Antibody replacements against an XRE-family transcriptional regulator

The target is a Bacillaceae transcriptional regulator containing an XRE-family helix-turn-helix domain: MNNLGERIKRIRLSKDISTEQLAILAGVNQSTISRIESNVRSTTIETLFKICEALEVTIVDLFEDNKNLPPDLLNLIITAKKLSPQQRKKITEMIESFIN

The starting antibody Fv, numbered sequentially along each chain: VH: QVQLKESGPGLVAPSQSLSITCTVSGFSLTSESVHWVRQPPGKGLEWLGMMRGNGSTGYNSALKSRLSISKDNSKSQVFLKMNSLQTDDTAMYYCASLLIEDRGRREYWGQGTSVTVSS VL: DIVMTQSPSSLAMSVGQKVTMNCKSSQSLLDKDDGINYLAWYQQKPGQSPKLLIYFASNRESGVPDRFIGSGSGTDFTLTISSVEAEDLADYFCQQKYGTTRTFGGGTKVEIK

Folding the sequences together gives this model.
């Protein structure tokens, strides 16, 4: 299973988007993009949503190579929007542990 | 099968507005970007702008004040509008998209539509 | 926007000769974080739509013959046709994809004598 950072980089490259472009589109620093692509644990779920919106993918696309995710996984993401930033950070760590 | 096809008015008077439609098939406008490019007769290519899957746009900075790009996802159509036409806006107008296929990526272009700005 | 300058504006070659054309950008197209040059080359045959030949400065698009070779980095890029064929009669354009906009070079017309 590829890590989330590597998945983000692959999607970005497939769309001809430089790290500078993605940073501008997502409203973050360019160094933030580089850091996330090398280690997604260094970011929040809010930042991941910004990146996904800028790449024109859903957060769900980051976890699987196809779009047929179970409904309960989709519900988890919807529920995560209701969480505090601190709680979302813990969800990010859990997601990373499944990838590595 | 991926296709892009432009349709436009052909002939437009100066100072009027241009409206061109790019109709796409074989992919969804909600997840893929579409670019607009023009080429005056006997001259080079000029990028005009793009419509992203999320609805945001980008424009050529020299033309930004006259351009508007919009879309209708349900009709698979992207629209280019250009105001205050002049004779030097006479060109072939193309739409294009970069798509991800099973064996990687491929860029698709429409055949173009000719627009002449003349009185 | 990033300015792209191509040279020469035109050239004529016999079948089998090596064709070299250049593209220079007003700023670096090298992304320091991923090591990729965001430069593409397009071919446009008479009466046809442009066709992508090379992406990321040196990667051939699917179906593009091996004779098309992209090279260079930073601000200076080259498209080489190692042994030109009659079907290579076309205009060739470079395009920067580094910024949030896109910019084409002015083009190089390749004629076959």
């Amino acid at each position: 299973m590829n890590n989330l950072g590597e998945r983000i980089k692959r999607i970005r490259l497939s769309k001809d988007i430089s790290t500078e472009q993605l940073a501008i589109l997502a409203g973050v620093n360019q160094s933030t993009i580089s850091r996330i692509e090398s280690n997604v644990r260094s970011t929040t779920i809010e930042t991941l949503f910004k990146i996904c919106e800028a790449l024109e993918v859903t957060i769900v696309d980051l976890f699987e190579d196809n779009k047929n995710l179970p409904p309960d996984l989709l519900n988890l993401i919807i529920t995560a929007k209701k969480l505090s930033p601190q709680q979302r950070k813990k969800i990010t760590e859990m997601i990373e542990s499944f990838i590595n | 099968q991926v296709q892009l096809k432009e349709s436009g008015p052909g002939l437009v008077a100066p100072s009027q507005s241009l409206s061109i439609t790019c109709t796409v098939s074989g992919f969804s406008l909600t997840s893929e970007s579409v670019h607009w490019v023009r080429q005056p007769p006997g001259k080079g290519l000029e990028w005009l702008g793009m419509m992203r899957g999320n609805g945001s746009t980008g424009y050529n900075s020299a033309l930004k004040s006259r351009l508007s790009i919009s879309k209708d996802n349900s009709k698979s159509q992207v629209f280019l509008k250009m105001n205050s036409l002049q004779t030097d806006d006479t060109a072939m107008y193309y739409c294009a998209s970069l798509l991800i296929e099973d064996r990687g990526r491929r860029e698709y272009w429409g055949q173009g539509t000719s627009v002449t700005v003349s009185s | 926007d990033i300015v792209m300058t191509q040279s020469p504006s035109s050239l004529a070659m016999s079948v089998g000769q090596k064709v070299t054309m250049n593209c220079k950008s007003s700023q670096s197209l090298l992304d320091k974080d991923d090591g990729i040059n965001y430069l593409a080359w397009y071919q446009q045959k008479p009466g046809q739509s442009p066709k992508l030949l090379i992406y990321f400065a040196s990667n051939r698009e699917s179906g593009v013959p091996d004779r098309f070779i992209g090279s260079g980095s930073g601000t200076d890029f080259t498209l080489t046709i190692s042994s030109v064929e009659a079907e290579d009669l076309a205009d060739y354009f470079c395009q920067q994809k580094y910024g949030t906009t896109r910019t084409f070079g002015g083009g190089t017309k390749v004629e076959i004598k």

All structures and binding effects here come from computation rather than measurement.

1. The mutant changes VH asparagine 54 to aspartate, VL aspartate 33 to threonine and VL threonine 100 to asparagine. Predicted affinity is lower. Position 33 loses its hydrogen bonds to target Thr19, Gln30 and Ser34, while VH Asp54 brings a like charge near target Glu56 and VL Asn100 only grazes target Gln21 and Ile24. Any of these could contribute, and the starting sequence remains the working design.

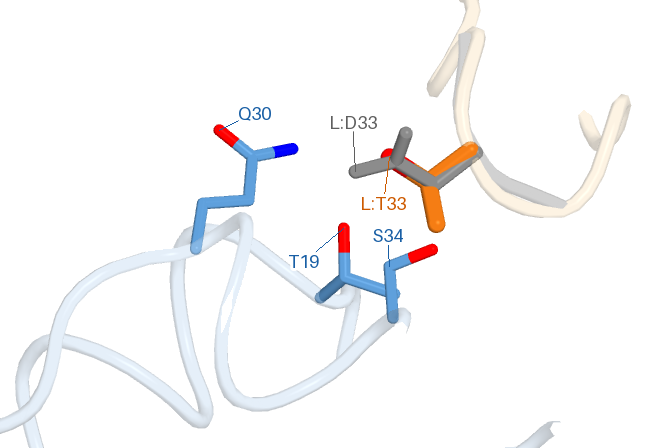
VL aspartate 33 to threonine beside target Thr19, Gln30 and Ser34, with old side chains gray, new ones orange and target residues blue. In every panel, a dashed line is a polar contact in that particular model; the text follows the consensus of the predictions, so the two can differ.

2. Changing VL aspartate 31 to proline and VL threonine 100 to aspartate is expected to reduce affinity sharply. The complex cannot be modelled reliably, so the new contacts are unknown. Asp31 hydrogen-bonds to the side chain and backbone of target Thr19, which a proline ring cannot do.

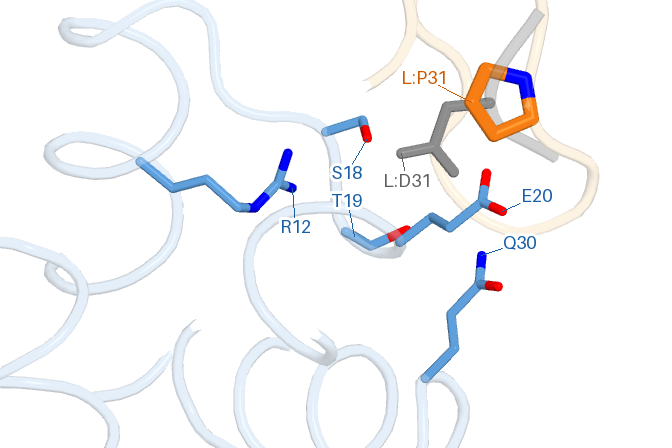
VL aspartate 31 to proline, near target Ser18, Thr19 and Glu20.

3. VH arginine 52 to lysine, VL aspartate 34 to tyrosine and VL phenylalanine 56 to tyrosine are together predicted to be very damaging. No dependable binding arrangement emerges. The original residues meet target Leu25, Arg12 and Leu13, respectively, and losing the Asp34 salt bridge to Arg12 is one plausible cause.

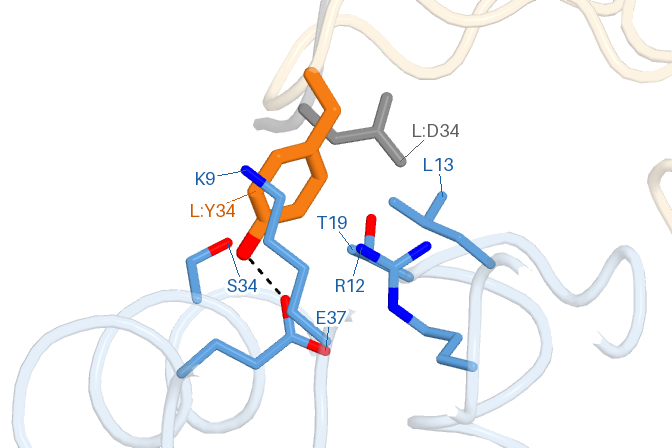
VL aspartate 34 to tyrosine, near target Lys9, Arg12 and Leu13.

4. With VH asparagine 54 to histidine, VL aspartate 33 to asparagine and VL tyrosine 98 to leucine, predicted affinity is higher. His54 keeps contact with target Glu56 and adds a backbone hydrogen bond without bringing a negative charge. Asn33 retains the bonds to target Thr19 and Ser34, while Leu98 gives up the one to target Glu20. No single replacement can be credited, and all three enter the working design.

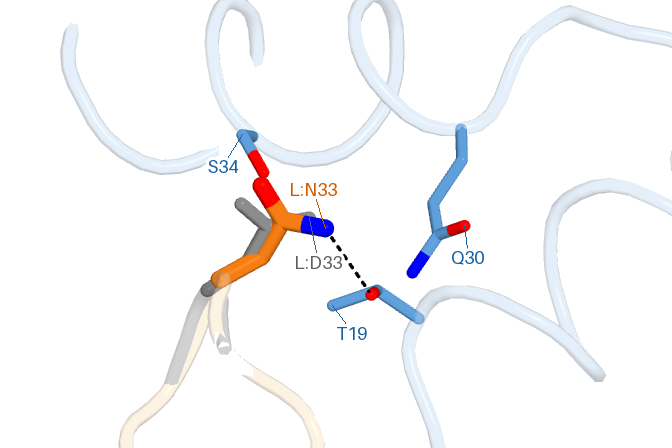
VL aspartate 33 to asparagine, with target Thr19, Gln30 and Ser34.

5. Next come VL asparagine 33 to threonine and VL aspartate 34 to glutamate. Predicted affinity is much lower. Thr33 scarcely reaches target Thr19 and Ser34. The longer Glu34 keeps the salt bridge to target Arg12 but approaches target Glu37, so preserving charge may not be enough here.

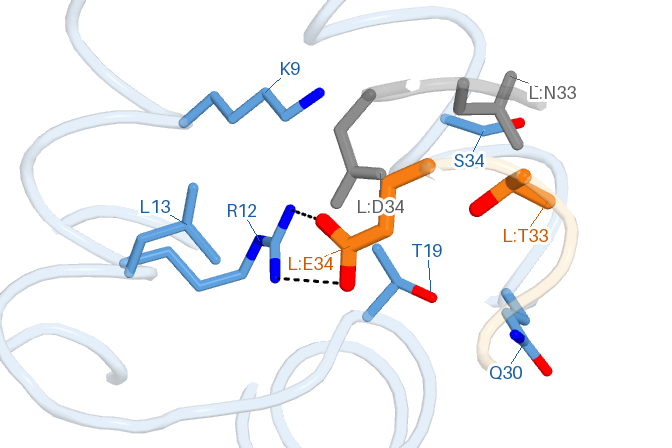
VL aspartate 34 to glutamate and asparagine 33 to threonine, near target Arg12, Thr19 and Ser34.

6. Pairing VH arginine 105 to asparagine with VL asparagine 33 to serine is expected to reduce affinity. Position 105, in CDR-H3, loses its salt bridge to target Asp16 and its bond to the target Leu13 backbone, although VH Arg106 takes over both. The short Ser33 holds target Thr19 but loses Ser34, and VH Ile100 leaves target Ser14.

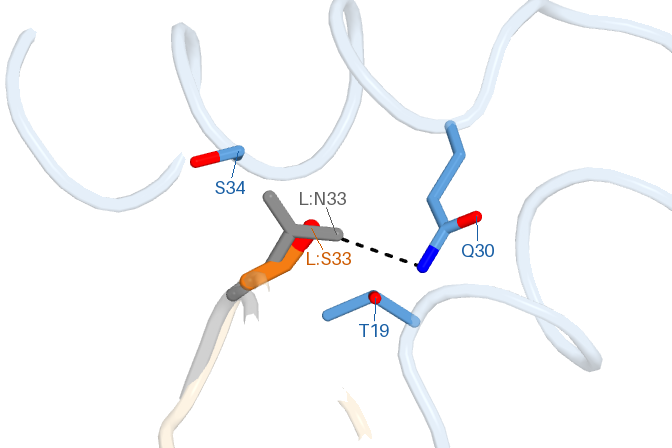
VL asparagine 33 to serine, with target Thr19, Gln30 and Ser34.

7. VL asparagine 33 to valine with VL phenylalanine 56 to isoleucine is predicted to be damaging. Valine sits against target Thr19, Gln30 and Ser34, but its side chain cannot hydrogen-bond to these polar neighbors. Ile56 loses the hydrophobic contact that phenylalanine makes with target Leu13.

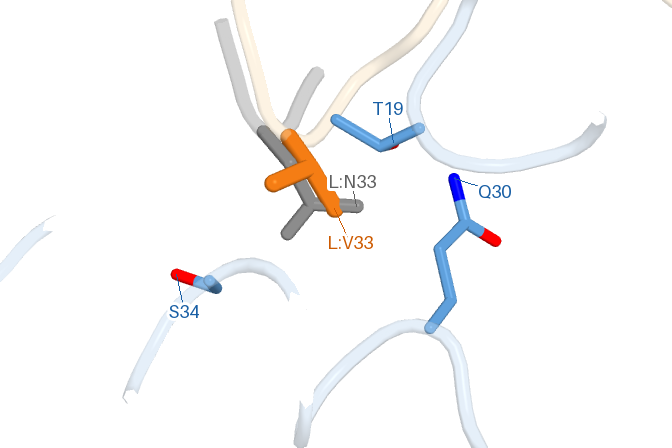
VL asparagine 33 to valine, with target Thr19, Gln30 and Ser34.

8. Changing VH serine 31 to glutamate and VH glycine 58 to phenylalanine is expected to enhance affinity. Position 31 stays peripheral, whereas Phe58 lays a ring against target Leu25 where glycine makes no lasting contact. VH Arg52 also gains a salt bridge to target Glu56 and a bond to the target Ala54 backbone. These CDR-H2 contacts may explain the gain, and both replacements join the working design.

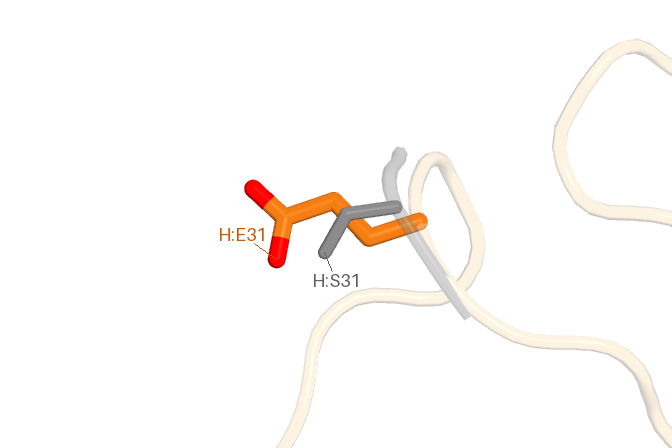
VH serine 31 to glutamate, with no target residue close enough to draw.

9. VH glutamate 31 to glycine, VH serine 33 to alanine and VL arginine 102 to asparagine are predicted to be tolerated, leaving affinity about the same. The VH positions only skim target Glu56 to begin with, and the lost bond from Arg102 to target Gln21 appears dispensable. The working design is unchanged.

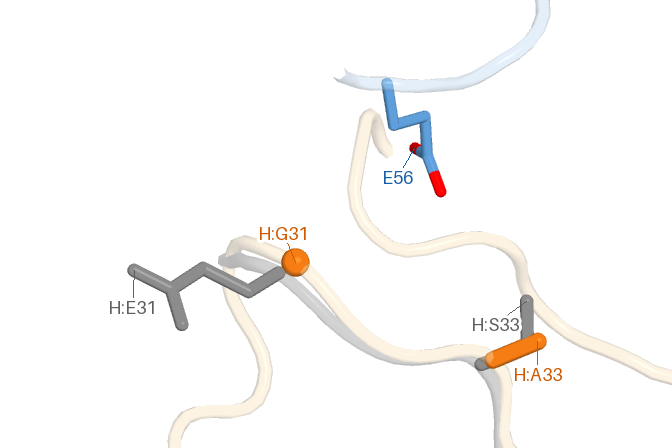
VH glutamate 31 to glycine and serine 33 to alanine, near target Glu56.

10. For VL aspartate 31 to glutamate, tyrosine 38 to glutamine and arginine 102 to serine, predicted affinity is far lower. The model yields no trustworthy complex. Asp31 normally grips target Thr19, while Tyr38 hydrogen-bonds to target Arg12 and covers Ile17 and Ser18. Since losing Arg102 is tolerated in mutant 9, these CDR-L1 positions are the likelier causes.

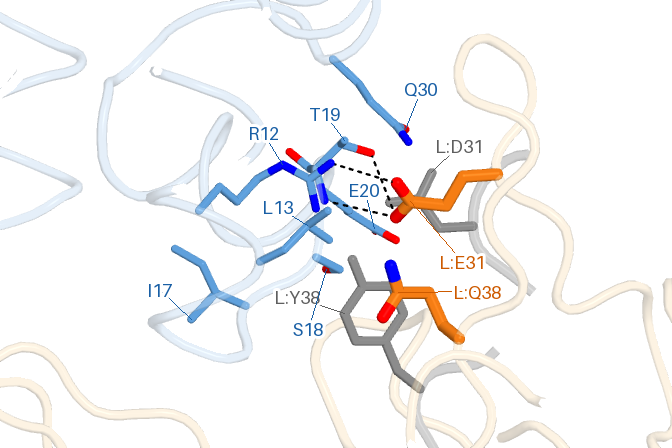
VL aspartate 31 to glutamate and tyrosine 38 to glutamine, near target Arg12, Ile17, Ser18 and Thr19.

11. VH serine 56 to leucine with VL glycine 99 to serine is predicted to be advantageous. Leu56 now brushes target Leu25, and Ser99, like glycine, makes only marginal contact, near target Glu20 and Gln21. VH His54 shifts its hydrogen bond from the backbone to the side chain of target Glu53, and VL Thr100 settles against Gln21. These small changes do not clearly explain the gain. Both replacements pass into the working design.

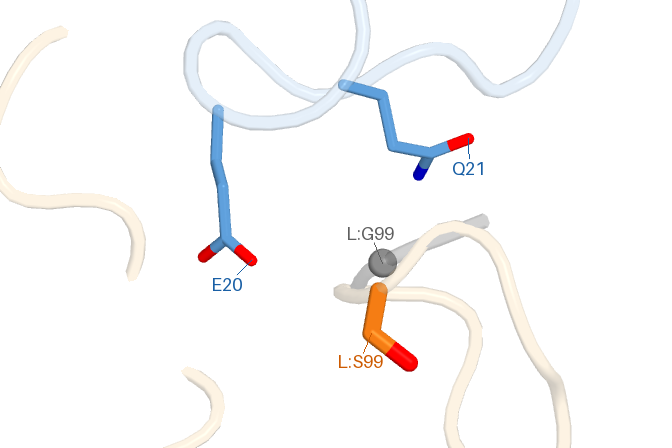
VL glycine 99 to serine, beside target Glu20 and Gln21.

12. Changing VL aspartate 34 to glutamine and VL leucine 98 back to tyrosine is expected to reduce affinity greatly. Gln34 hydrogen-bonds to target Lys9, Arg12 and Glu37, and Tyr98 regains target Glu20. However, the Arg12 salt bridge is gone and VL Asn33 loses target Thr19. The added bonds apparently do not compensate.

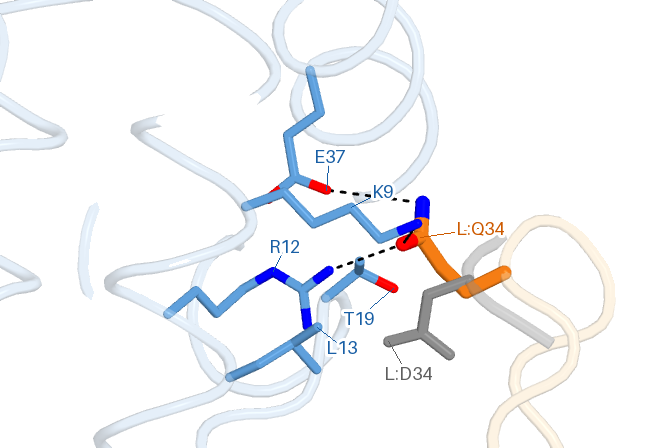
VL aspartate 34 to glutamine, near target Lys9, Arg12 and Glu37.

13. The mutant combines VH arginine 52 to glutamine, VH leucine 98 to isoleucine and VL lysine 97 to arginine. Predicted affinity is much lower. Neutral Gln52 still touches target Leu25 but loses Ala54 and the Glu56 salt bridge. Ile98 no longer fits closely against target Lys15 and Asp16. Arg97 keeps lysine's contacts, including the Asp16 salt bridge, which points toward the VH replacements.

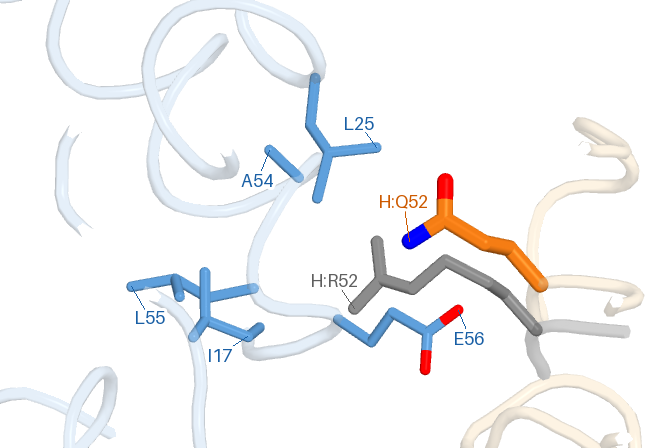
VH arginine 52 to glutamine, near target Leu25, Ala54 and Glu56.

14. VL aspartate 31 to glutamate, lysine 97 to serine and threonine 100 to serine are predicted to be highly damaging. Glu31 still bonds to target Thr19, but its extra length brings it near the like-charged target Glu20. Ser97 offers target Asp16 a hydrogen bond instead of a salt bridge, though VL Arg102 supplies a new bridge. Ser100 loosens contact with target Gln21.

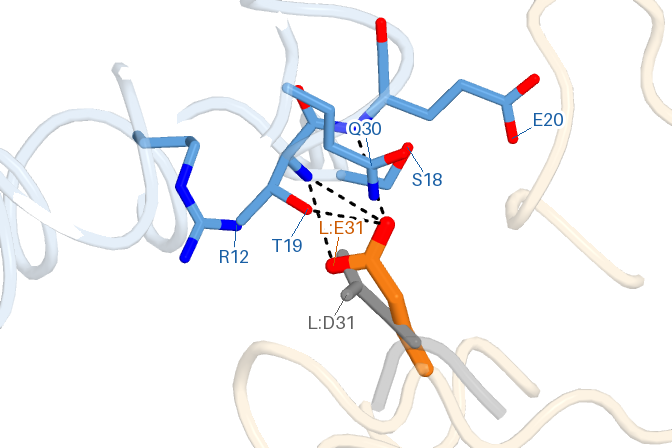
VL aspartate 31 to glutamate, near target Ser18, Thr19 and Glu20.

15. Changing VH glycine 53 to leucine and VH arginine 105 to aspartate is expected to reduce affinity substantially. Leu53 keeps the backbone bond to target Glu56 and adds side-chain contact. Asp105 loses target Leu13 and Asp16, and VH Ile100 again leaves target Ser14. Reversing a charge that pairs with Asp16 is the likelier problem.

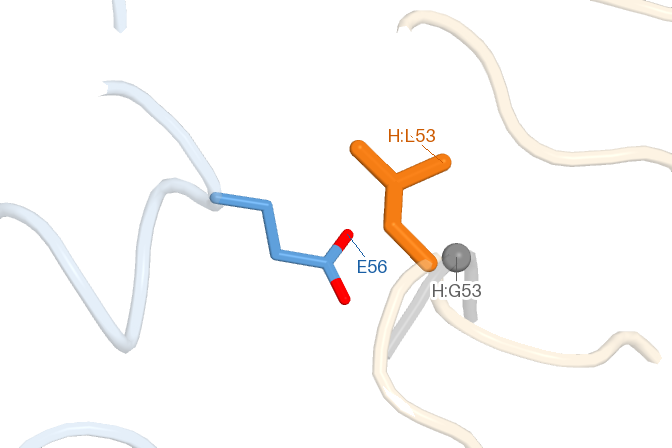
VH glycine 53 to leucine, beside target Glu56.

The best design is mutant 11, with predicted affinity far higher than at the start and a confidently modelled interface. It carries VH Glu31, His54, Leu56 and Phe58, and VL Asn33, Leu98 and Ser99: VH: QVQLKESGPGLVAPSQSLSITCTVSGFSLTEESVHWVRQPPGKGLEWLGMMRGHGLTFYNSALKSRLSISKDNSKSQVFLKMNSLQTDDTAMYYCASLLIEDRGRREYWGQGTSVTVSS VL: DIVMTQSPSSLAMSVGQKVTMNCKSSQSLLDKNDGINYLAWYQQKPGQSPKLLIYFASNRESGVPDRFIGSGSGTDFTLTISSVEAEDLADYFCQQKLSTTRTFGGGTKVEIK

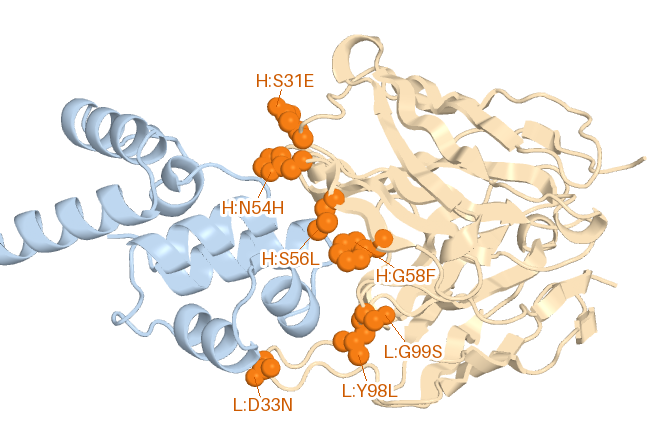
The final complex, with the target pale blue, the antibody pale orange and side chains that differ from the start as orange spheres.

The predictions favor matching this target's charges closely, although every replacement is tested alongside others. Target Asp16 suits positive partners at VH 105 and VL 97, and target Glu56 suits VH Arg52 with histidine nearby at VH 54. Short aspartates at VL 31 and 34 serve target Thr19 and Arg12, supported by VL Tyr38. At VL 33, the favored asparagine hydrogen-bonds to both target Thr19 and Ser34.

Nonpolar contacts complete the modelled interface: VH Phe58 on target Leu25, VL Ile36 and Phe56 on target Leu13, and VH Leu98 and Ile100 along target Ser14 to Asp16. VH 31 and 33 and VL 102 appear forgiving. The predictions argue against lengthening or neutralizing the aspartates at VL 31 and 34, putting serine, threonine or valine at VL 33, removing the arginines at VH 52 and 105, or pressing acidic side chains close to target Glu20, Glu37 or Glu56.